# Tuning a nanobody against a CRISPR-associated ring nuclease

The target is a CRISPR-associated ring nuclease from Halococcus sp. PRR34.

Target sequence: MVTGWVTNGTTTLEAIVNPINAACHKGFVPDRLYIIENPKVTDEVARAVDLATEIVDAYEGDELDIRITSIDSELDFDRLYAHTREAIEEVHEDDGEVAVDFTPGRKFMSALAFATGMRYDADHVYYFYLEDTPRGRLYPSIPRTKSRLYDFTEVL

Starting nanobody, numbered sequentially rather than by an antibody scheme: EVQLQASGGGLVQPGGSLRLSCAASGINIRLFDMSWYRQAPGKQREVVATIKNSGKTDYQDSVEGRFTISRDMAKNTVYLQMNSLKPEDTAVYFCNAQLRGLDGVNYWGQGTQVTVSS

The two are predicted to dock like this:
Amino acid sequence: MVTGWVTNGTTTLEAIVNPINAACHKGFVPDRLYIIENPKVTDEVARAVDLATEIVDAYEGDELDIRITSIDSELDFDRLYAHTREAIEEVHEDDGEVAVDFTPGRKFMSALAFATGMRYDADHVYYFYLEDTPRGRLYPSIPRTKSRLYDFTEVL
Amino acid sequence: EVQLQASGGGLVQPGGSLRLSCAASGINIRLFDMSWYRQAPGKQREVVATIKNSGKTDYQDSVEGRFTISRDMAKNTVYLQMNSLKPEDTAVYFCNAQLRGLDGVNYWGQGTQVTVSS
Repeated sequence: MVTGWVTNGTTTLEAIVNPINAACHKGFVPDRLYIIENPKVTDEVARAVDLATEIVDAYEGDELDIRITSIDSELDFDRLYAHTREAIEEVHEDDGEVAVDFTPGRKFMSALAFATGMRYDADHVYYFYLEDTPRGRLYPSIPRTKSRLYDFTEVL
Repeated sequence: EVQLQASGGGLVQPGGSLRLSCAASGINIRLFDMSWYRQAPGKQREVVATIKNSGKTDYQDSVEGRFTISRDMAKNTVYLQMNSLKPEDTAVYFCNAQLRGLDGVNYWGQGTQVTVSS
């Protein structure tokens, strides 16, 4: 059974990877990662993919299958929407479970990911919350009382 | 602008070796499936070797054991080490970068000629 993770590329590495690590800790270990990138963030996405692969391996998951959507501009709203919608549809077509993570990205990216995740029935719609603003800190170096992974399919 | 610059071709005798290089700019090869293709005169272009973005490699049966694809992330460069070359390996070799994703992005480099002849 496929276990999919849908996220956005951003310059903030920890916003991409900390939600994945928190999900793995709770027993949701992805075997397929969908991430959208543009030229301004491509190197950060490459680093995030390396870390995500290491995280999944550390939780004894299967080899992470990395699927990239590359767009010329972060303002390509149609492609941002399609990235999340089509990833959900593809995982569900493969009889899988999919999580949409709207933690990383600009406010409009997060809003689109959230709305699309809810509209197209993602199995989980995650947001990784930090109580303070620790910069560059990777999970699990963040105290457990200072962070939480919220699943908006359960909250709403 | 994305560019894939292939080099390292030449004339070699049967049993010889060559190392092809594909230097990429405008992309980060870490995110791409990188492949070498070849096209012999009068034939269709065919895949020879692929290194997936995961690092996993796959080879055409006729070259497995003789050719090795590799990448150097620091140089953003993909290599094809070709050993035990045969006349049937004579072709123009092309570097390819492809995303595994929705509406896959696909880039081609200029070819480099490999000629294996007595």

Every structure and outcome here comes from computing and comparing predicted complexes, and none has been measured.

## 1. L102→K

In the binder's CDR3 loop, L102 rests against target E86. What L102→K is predicted to do to binding is weaken it severely, so the starting design remains the current lead.

The variant has no reliable placement on the target, which leaves its contacts unknown. Lysine beside glutamate looks attractive, but target R79 is also nearby, and this spot may prefer a compact, uncharged side chain.

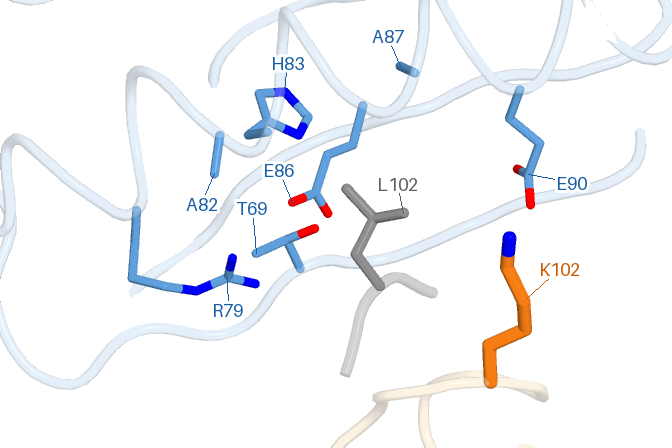
L102→K on the lead's pose near target R79, A82 and E86, with the old side chain gray, the new one orange and target residues blue. Throughout, dashed lines are the polar contacts of just the one model drawn; the text counts only contacts that most of the models share.

## 2. N28→A, S54→I, R100→L and D103→L

Binder N28 and S54 hydrogen-bond to target D43 and E63, respectively, while binder R100 and D103 form salt bridges with target D65 and R79. The predicted consequence of these swaps for complex formation is a large loss.

No dependable pose emerges. Nonpolar side chains cannot make those bonds, which is a plausible cause, though the damage cannot be assigned to any one swap.

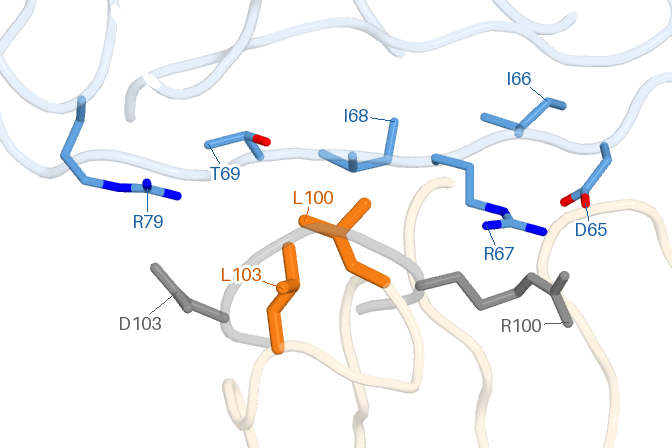
R100→L and D103→L on the lead's pose, near target D65, R67 and R79.

## 3. L31→F, L102→T, D103→Q and V105→L

L31, in the binder's CDR1, nestles among target E37, V45, A46 and I68. In CDR3, L102 meets target E86, D103 pairs with target R79, and V105 has no consistent partner. In this variant, the binder's predicted hold on the target is far weaker.

Its position is unresolved. A bulky ring at 31, a smaller side chain at 102 and the missing charge at 103 could each contribute.

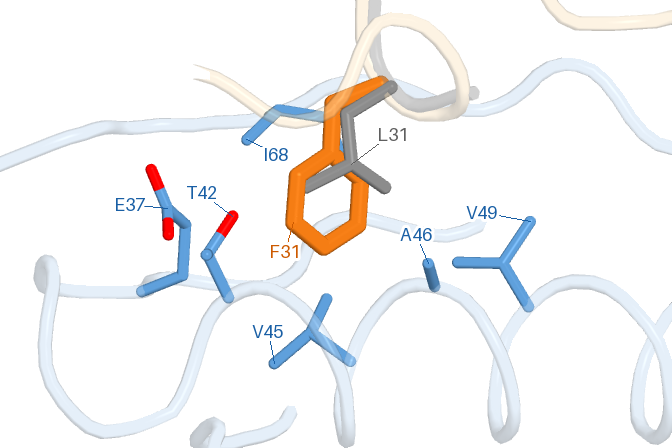
L31→F on the lead's pose, among target E37, V45, A46 and I68.

## 4. L31→S

This swap puts a small hydroxyl-bearing side chain where leucine touches target E37, V45, A46 and I68. When L31→S is modeled, the complex is strongly destabilized.

The serine's contacts cannot be read with confidence. As the current lead sits, it probably relies on leucine to cover this largely nonpolar patch.

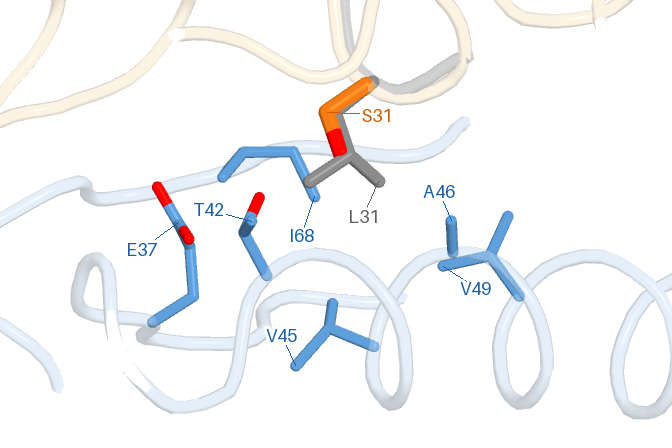
L31→S on the lead's pose, facing target V45, A46 and I68.

## 5. R30→H

Binder R30, in CDR1, lies against A46 and D50 on a target helix and forms a salt bridge with the aspartate. The computed binding call for R30→H is a heavy loss.

The binder finds no clear seat. Histidine is shorter than arginine and mostly neutral, so reach and positive charge may both matter here.

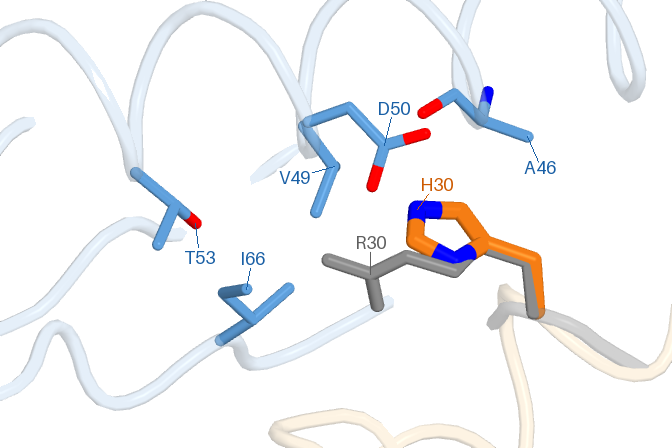
R30→H on the lead's pose, beside target A46, D50 and T53.

## 6. L102→W

The binder leucine next to target E86 becomes a large aromatic residue. L102→W probably impairs binding badly, according to the prediction.

There is no trustworthy pose to inspect. Together with the lysine result, this suggests that shape matters at 102 and that extra hydrophobic surface is not enough.

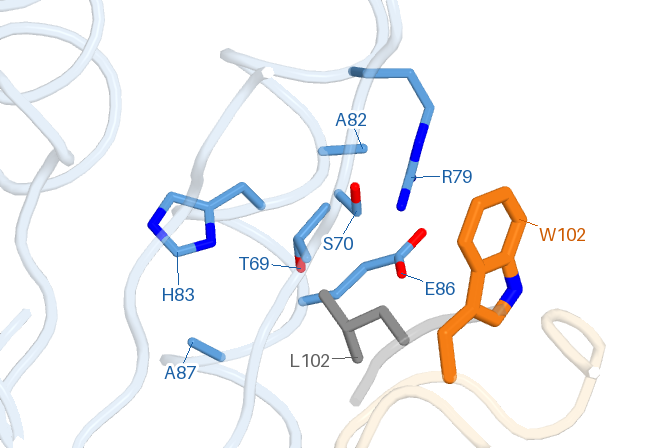
L102→W on the lead's pose, near target T69, A82, H83 and E86.

## 7. R30→Y and D103→Q

Both swaps neutralize a charge: binder R30 pairs with target D50, and binder D103 with target R79. Their expected effect on binding is to weaken it greatly.

The new contacts are uncertain. Losing salt bridges in CDR1 and CDR3 together is a reasonable explanation, since tyrosine and glutamine can hydrogen-bond but cannot supply the opposite charge.

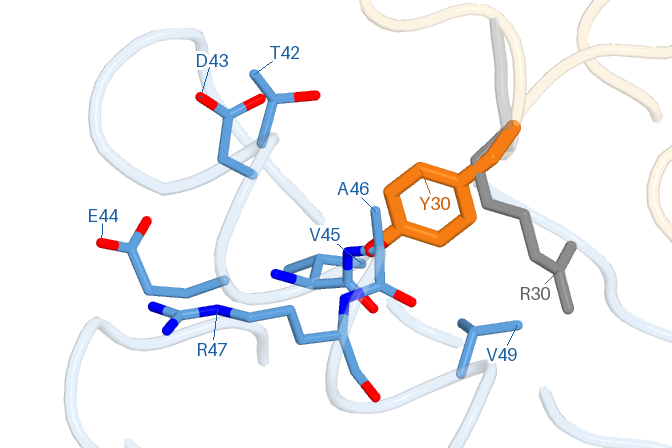
R30→Y on the lead's pose, alongside target D43, A46 and V49.

## 8. V105→K

V105 sits in the binder's CDR3 without any lasting contact with the target. In the V105→K variant, the binder's predicted hold is much stronger, and it becomes the current lead.

K105 reaches target S70, leaning on it and hydrogen-bonding to its backbone. Binder L102 also gains contact with target A82. Lysine's length and donor tip probably secure a stretch of target strand that valine cannot reach.

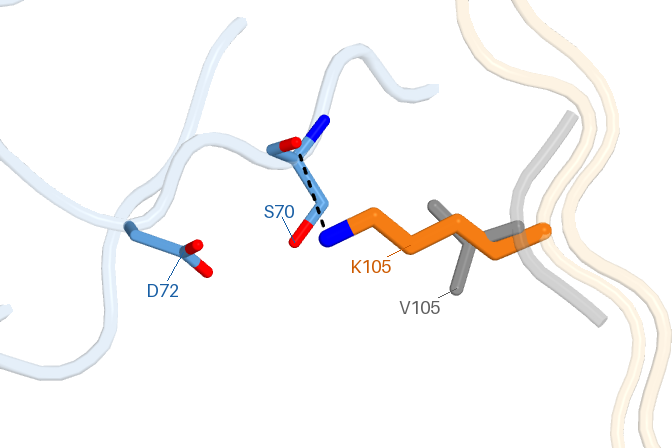
V105→K with target S70 and D72.

## 9. R30→I, L31→T, S54→T and L99→A

Binder R30 pairs with target D50, L31 covers the patch around target A46, S54 bonds to target E63, and L99 touches target I68. Modeled together, these swaps leave the complex far less stable.

No convincing arrangement appears. The variant gives up a charge and shrinks both leucines that meet target I68, and either change might be costly.

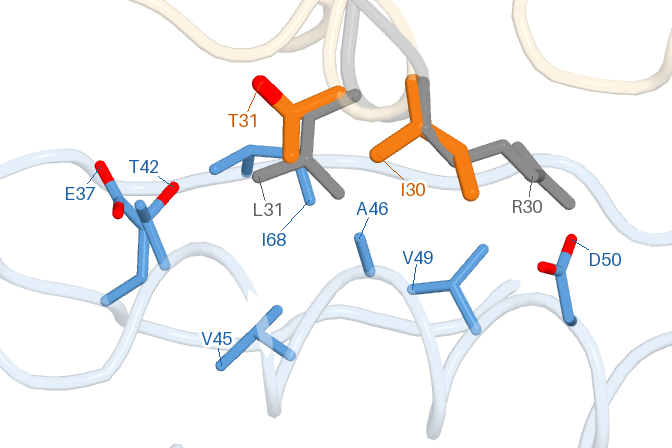
L31→T and R30→I on the lead's pose, near target A46, D50 and I68.

## 10. L31→S

The serine swap returns, now with K105 present and binder L31 still among target E37, V45, A46 and I68. The predicted verdict on binding is again a large loss.

The pose is once more undefined. The added CDR3 contact apparently cannot make up for removing leucine from this arrangement of CDR1.

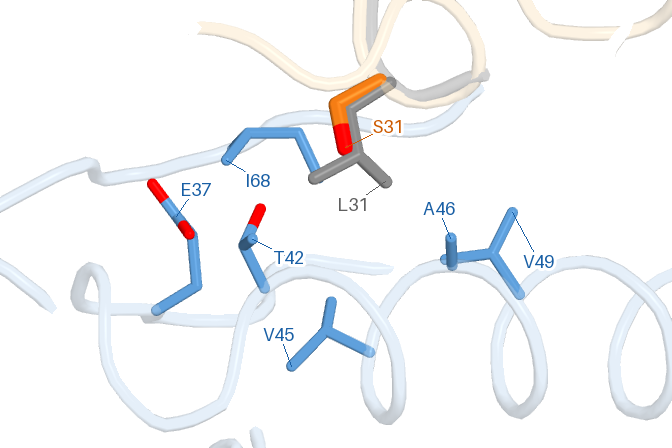
L31→S on the lead's pose, with target E37, V45, A46 and I68.

## 11. N28→T, R100→N, L102→I and K105→P

Binder N28 bonds to target D43. In CDR3, R100 pairs with target D65 and shares a backbone hydrogen bond with target I68, L102 touches target T69, A82 and E86, and K105 holds target S70. These swaps are predicted to impair binding sharply.

The binder cannot be placed reliably. Proline removes lysine's hydrogen bond and may distort CDR3, but the other swaps are suspects too.

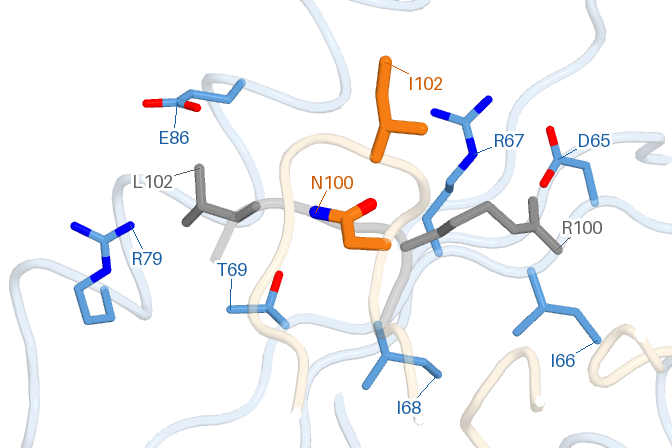
R100→N and L102→I on the lead's pose, near target D65, I68, T69 and E86.

## 12. S54→H

In the binder's CDR2, S54 touches and hydrogen-bonds to E63 in a target loop. What S54→H does to predicted binding is weaken it, so the current lead stands.

H54 still lies against target E63, but the hydrogen bond is gone. The bulkier ring seems to offer nothing in exchange for it.

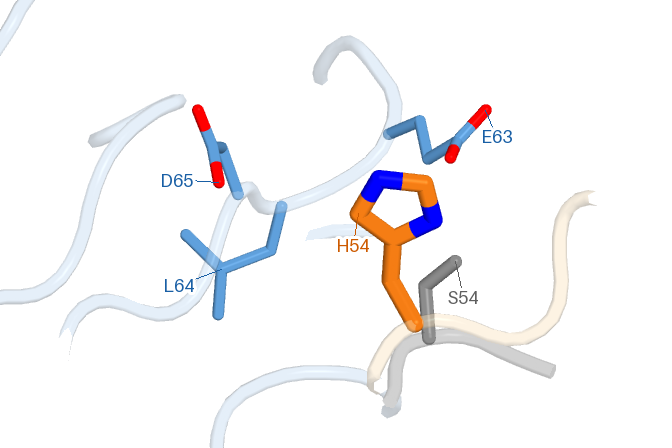
S54→H next to target E63, L64 and D65.

## 13. R30→Y and S54→P

Binder R30 supplies the salt bridge to target D50, and S54 the hydrogen bond to target E63. For complex formation, the computed consequence of this pair is a major loss.

Y30 keeps contact with target A46 and D50, with a hydrogen bond replacing the salt bridge. P54 only grazes target T53 and E63. Nearby, binder N53 lets go of target I66 and binder K56 leaves target E63, suggesting that proline unsettles CDR2. New contacts from binder L102 to target Y34 and from binder D103 to the target S70 backbone evidently do not compensate.

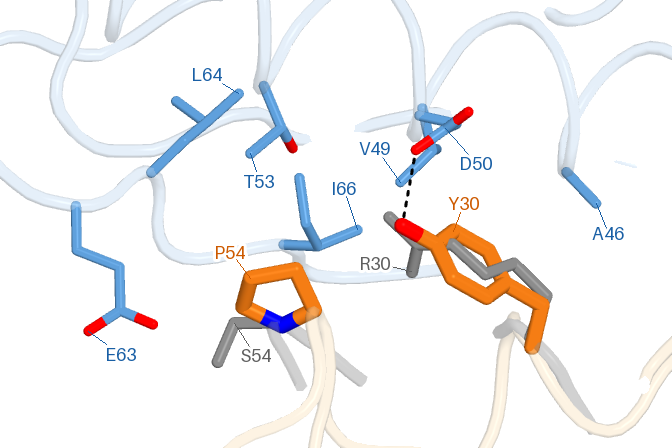
R30→Y and S54→P with target A46, D50, T53 and E63.

## 14. N53→H, L99→V, G101→A and D103→E

Binder N53 hydrogen-bonds to the backbone of target I66. In CDR3, L99 meets target I68, G101 skims target R67 and I68, and D103 pairs with target R79. This variant's modeled grip is much weaker.

It has no settled pose. The swaps look mild, but most face the same target strand, where small changes in shape may spoil a close fit.

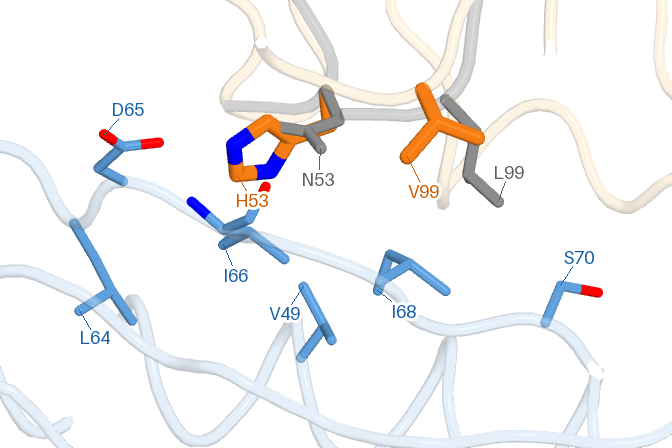
N53→H and L99→V on the lead's pose, along target D65, I66 and I68.

## 15. N28→H and S54→N

Binder N28 hydrogen-bonds to target D43, and binder S54 to target E63. When both swaps are modeled, the complex is stabilized, and they join K105 in the current lead.

H28 keeps the bond to target D43 and adds contact with target T42 and A46. N54 gives up serine's hydrogen bond but lies against target E63 and D65. Binder R30 also changes partners, leaving target A46 and D50 to touch target V49 and E63 and bond to target T53. Broader contact and the relocated arginine may outweigh the lost bonds, though neither swap can be credited alone.

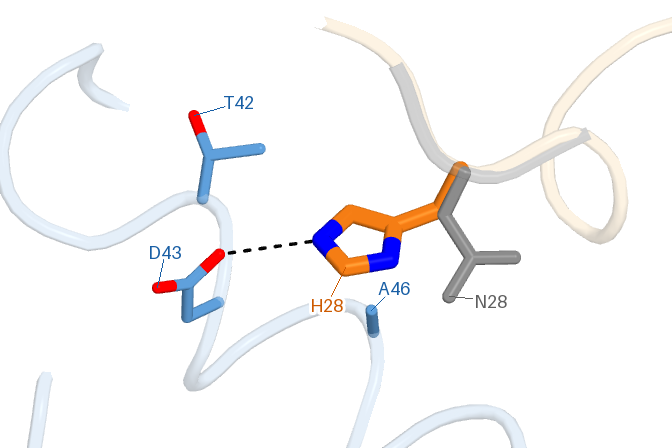
N28→H near target T42, D43 and A46, with the earlier binder laid onto the variant's pose.

## 16. R30→Q, N53→I, G101→S and L102→M

Binder R30 now forms a salt bridge with target E63 and bonds to target T53 and the L64 backbone. Binder N53 bonds to target D65 and I66, G101 brushes target R67 and I68, and L102 contacts target I68, T69 and A82. The binding prediction for these swaps is a steep loss.

No firm pose is found. Glutamine lacks arginine's charge and isoleucine's side chain cannot hydrogen-bond, so the polar network may unravel. The CDR3 swaps could add to the cost.

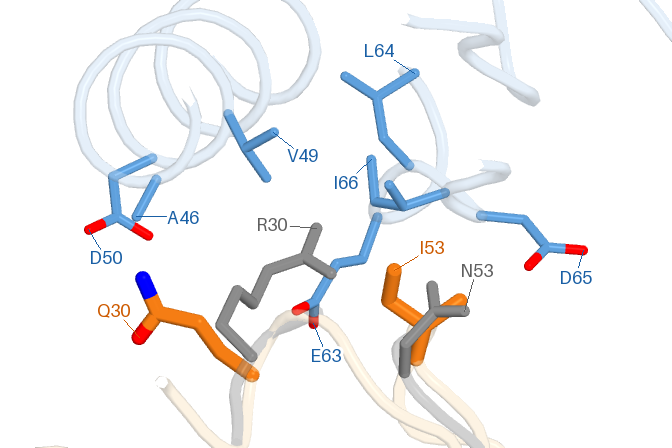
R30→Q and N53→I on the lead's pose, near target E63, L64, D65 and I66.

## 17. I29→F, L31→S, K52→R and G104→T

Binder L31 now rests on target A46 and V49, while binder I29, K52 and G104 have no regular target partners. The prediction is that these swaps improve binding, and all four enter the current lead.

S31 makes only glancing contact with target V49, I66 and I68, and the other new residues make no sustained contact. Binder H28 trades its bond to target D43 for one to D50 and picks up target V49. Binder R30 settles against target T53, losing its snug contact with target V49 and E63 but keeping the salt bridge.

L31→S is very costly alone in variants 4 and 10, so context matters. The rearranged CDR1 may depend less on leucine, or the accompanying swaps may compensate by shaping the loops. The contacts do not fully explain the gain.

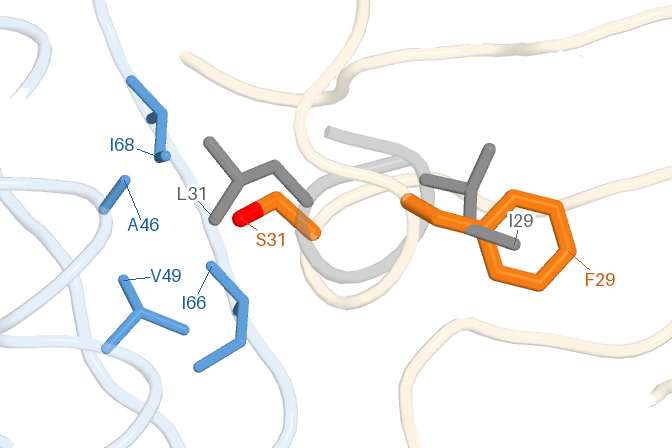
L31→S and I29→F with target A46, V49, I66 and I68.

## 18. H28→T, S31→Y, N54→S and D103→N

Binder H28 lies on target A46 and V49 and bonds to target D50, while S31 only skims the surface. Binder N54 touches target E63 and D65, and D103 pairs with target R79. These swaps are expected to weaken binding greatly, and none is kept.

Y31 fits against target V49, I66 and I68 and bonds to the target A46 backbone, and S54 retains the same neighbors. However, T28 loses its hold, N103 scarcely reaches target R79, and binder R30 loses its salt bridge to target E63. Binder D33 also ends up near the like-charged target D65. These costs probably outweigh whatever tyrosine adds.

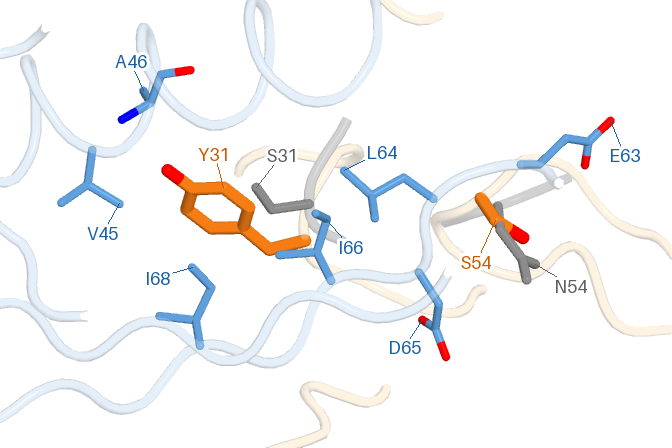
S31→Y and N54→S with target A46, E63, D65, I66 and I68.

## What this target wants from a binder

The best design is variant 17, which carries N28→H, I29→F, L31→S, K52→R, S54→N, G104→T and V105→K. It is predicted to bind far better than the start, with a confidently modeled interface.

Final sequence: EVQLQASGGGLVQPGGSLRLSCAASGIHFRSFDMSWYRQAPGKQREVVATIRNNGKTDYQDSVEGRFTISRDMAKNTVYLQMNSLKPEDTAVYFCNAQLRGLDTKNYWGQGTQVTVSS

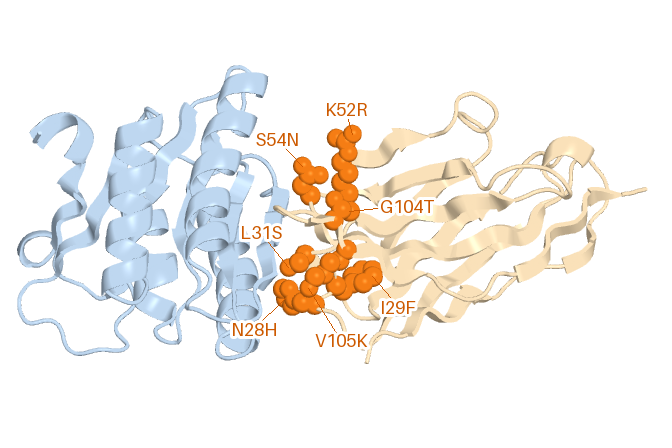
The final complex, with the target pale blue, the binder pale orange and side chains that differ from the start as orange spheres.

In CDR1, the predictions favor a residue at 28 that can both cover surface and hydrogen-bond, as histidine does on target A46, V49 and D50. They favor a long, positive arginine at 30, linking target T53, E63 and the L64 backbone. In CDR2, modest polar side chains suit the site: N53 bonds to target D65 and the I66 backbone, and N54 lies against target E63 and D65.

In CDR3, the favored pattern is leucine at 99 against target I68, a backbone hydrogen bond from R100 to that same residue, and an acidic D103 opposite target R79. Position 102 suits leucine, which fits between target T69 and the helix bearing A82, H83 and E86. Lysine at 105 is the only swap with a predicted gain on its own, although its contact with target S70 is not a steady feature of the final model.

The predictions argue against lysine or tryptophan at binder position 102 and histidine at 30 or 54. Every variant that replaces binder R30 or D103 fares much worse, though D103 never changes alone. Shrinking binder L31 is also disfavored while it fills the patch around target V45 and I68, and serine is tolerated there only alongside other changes.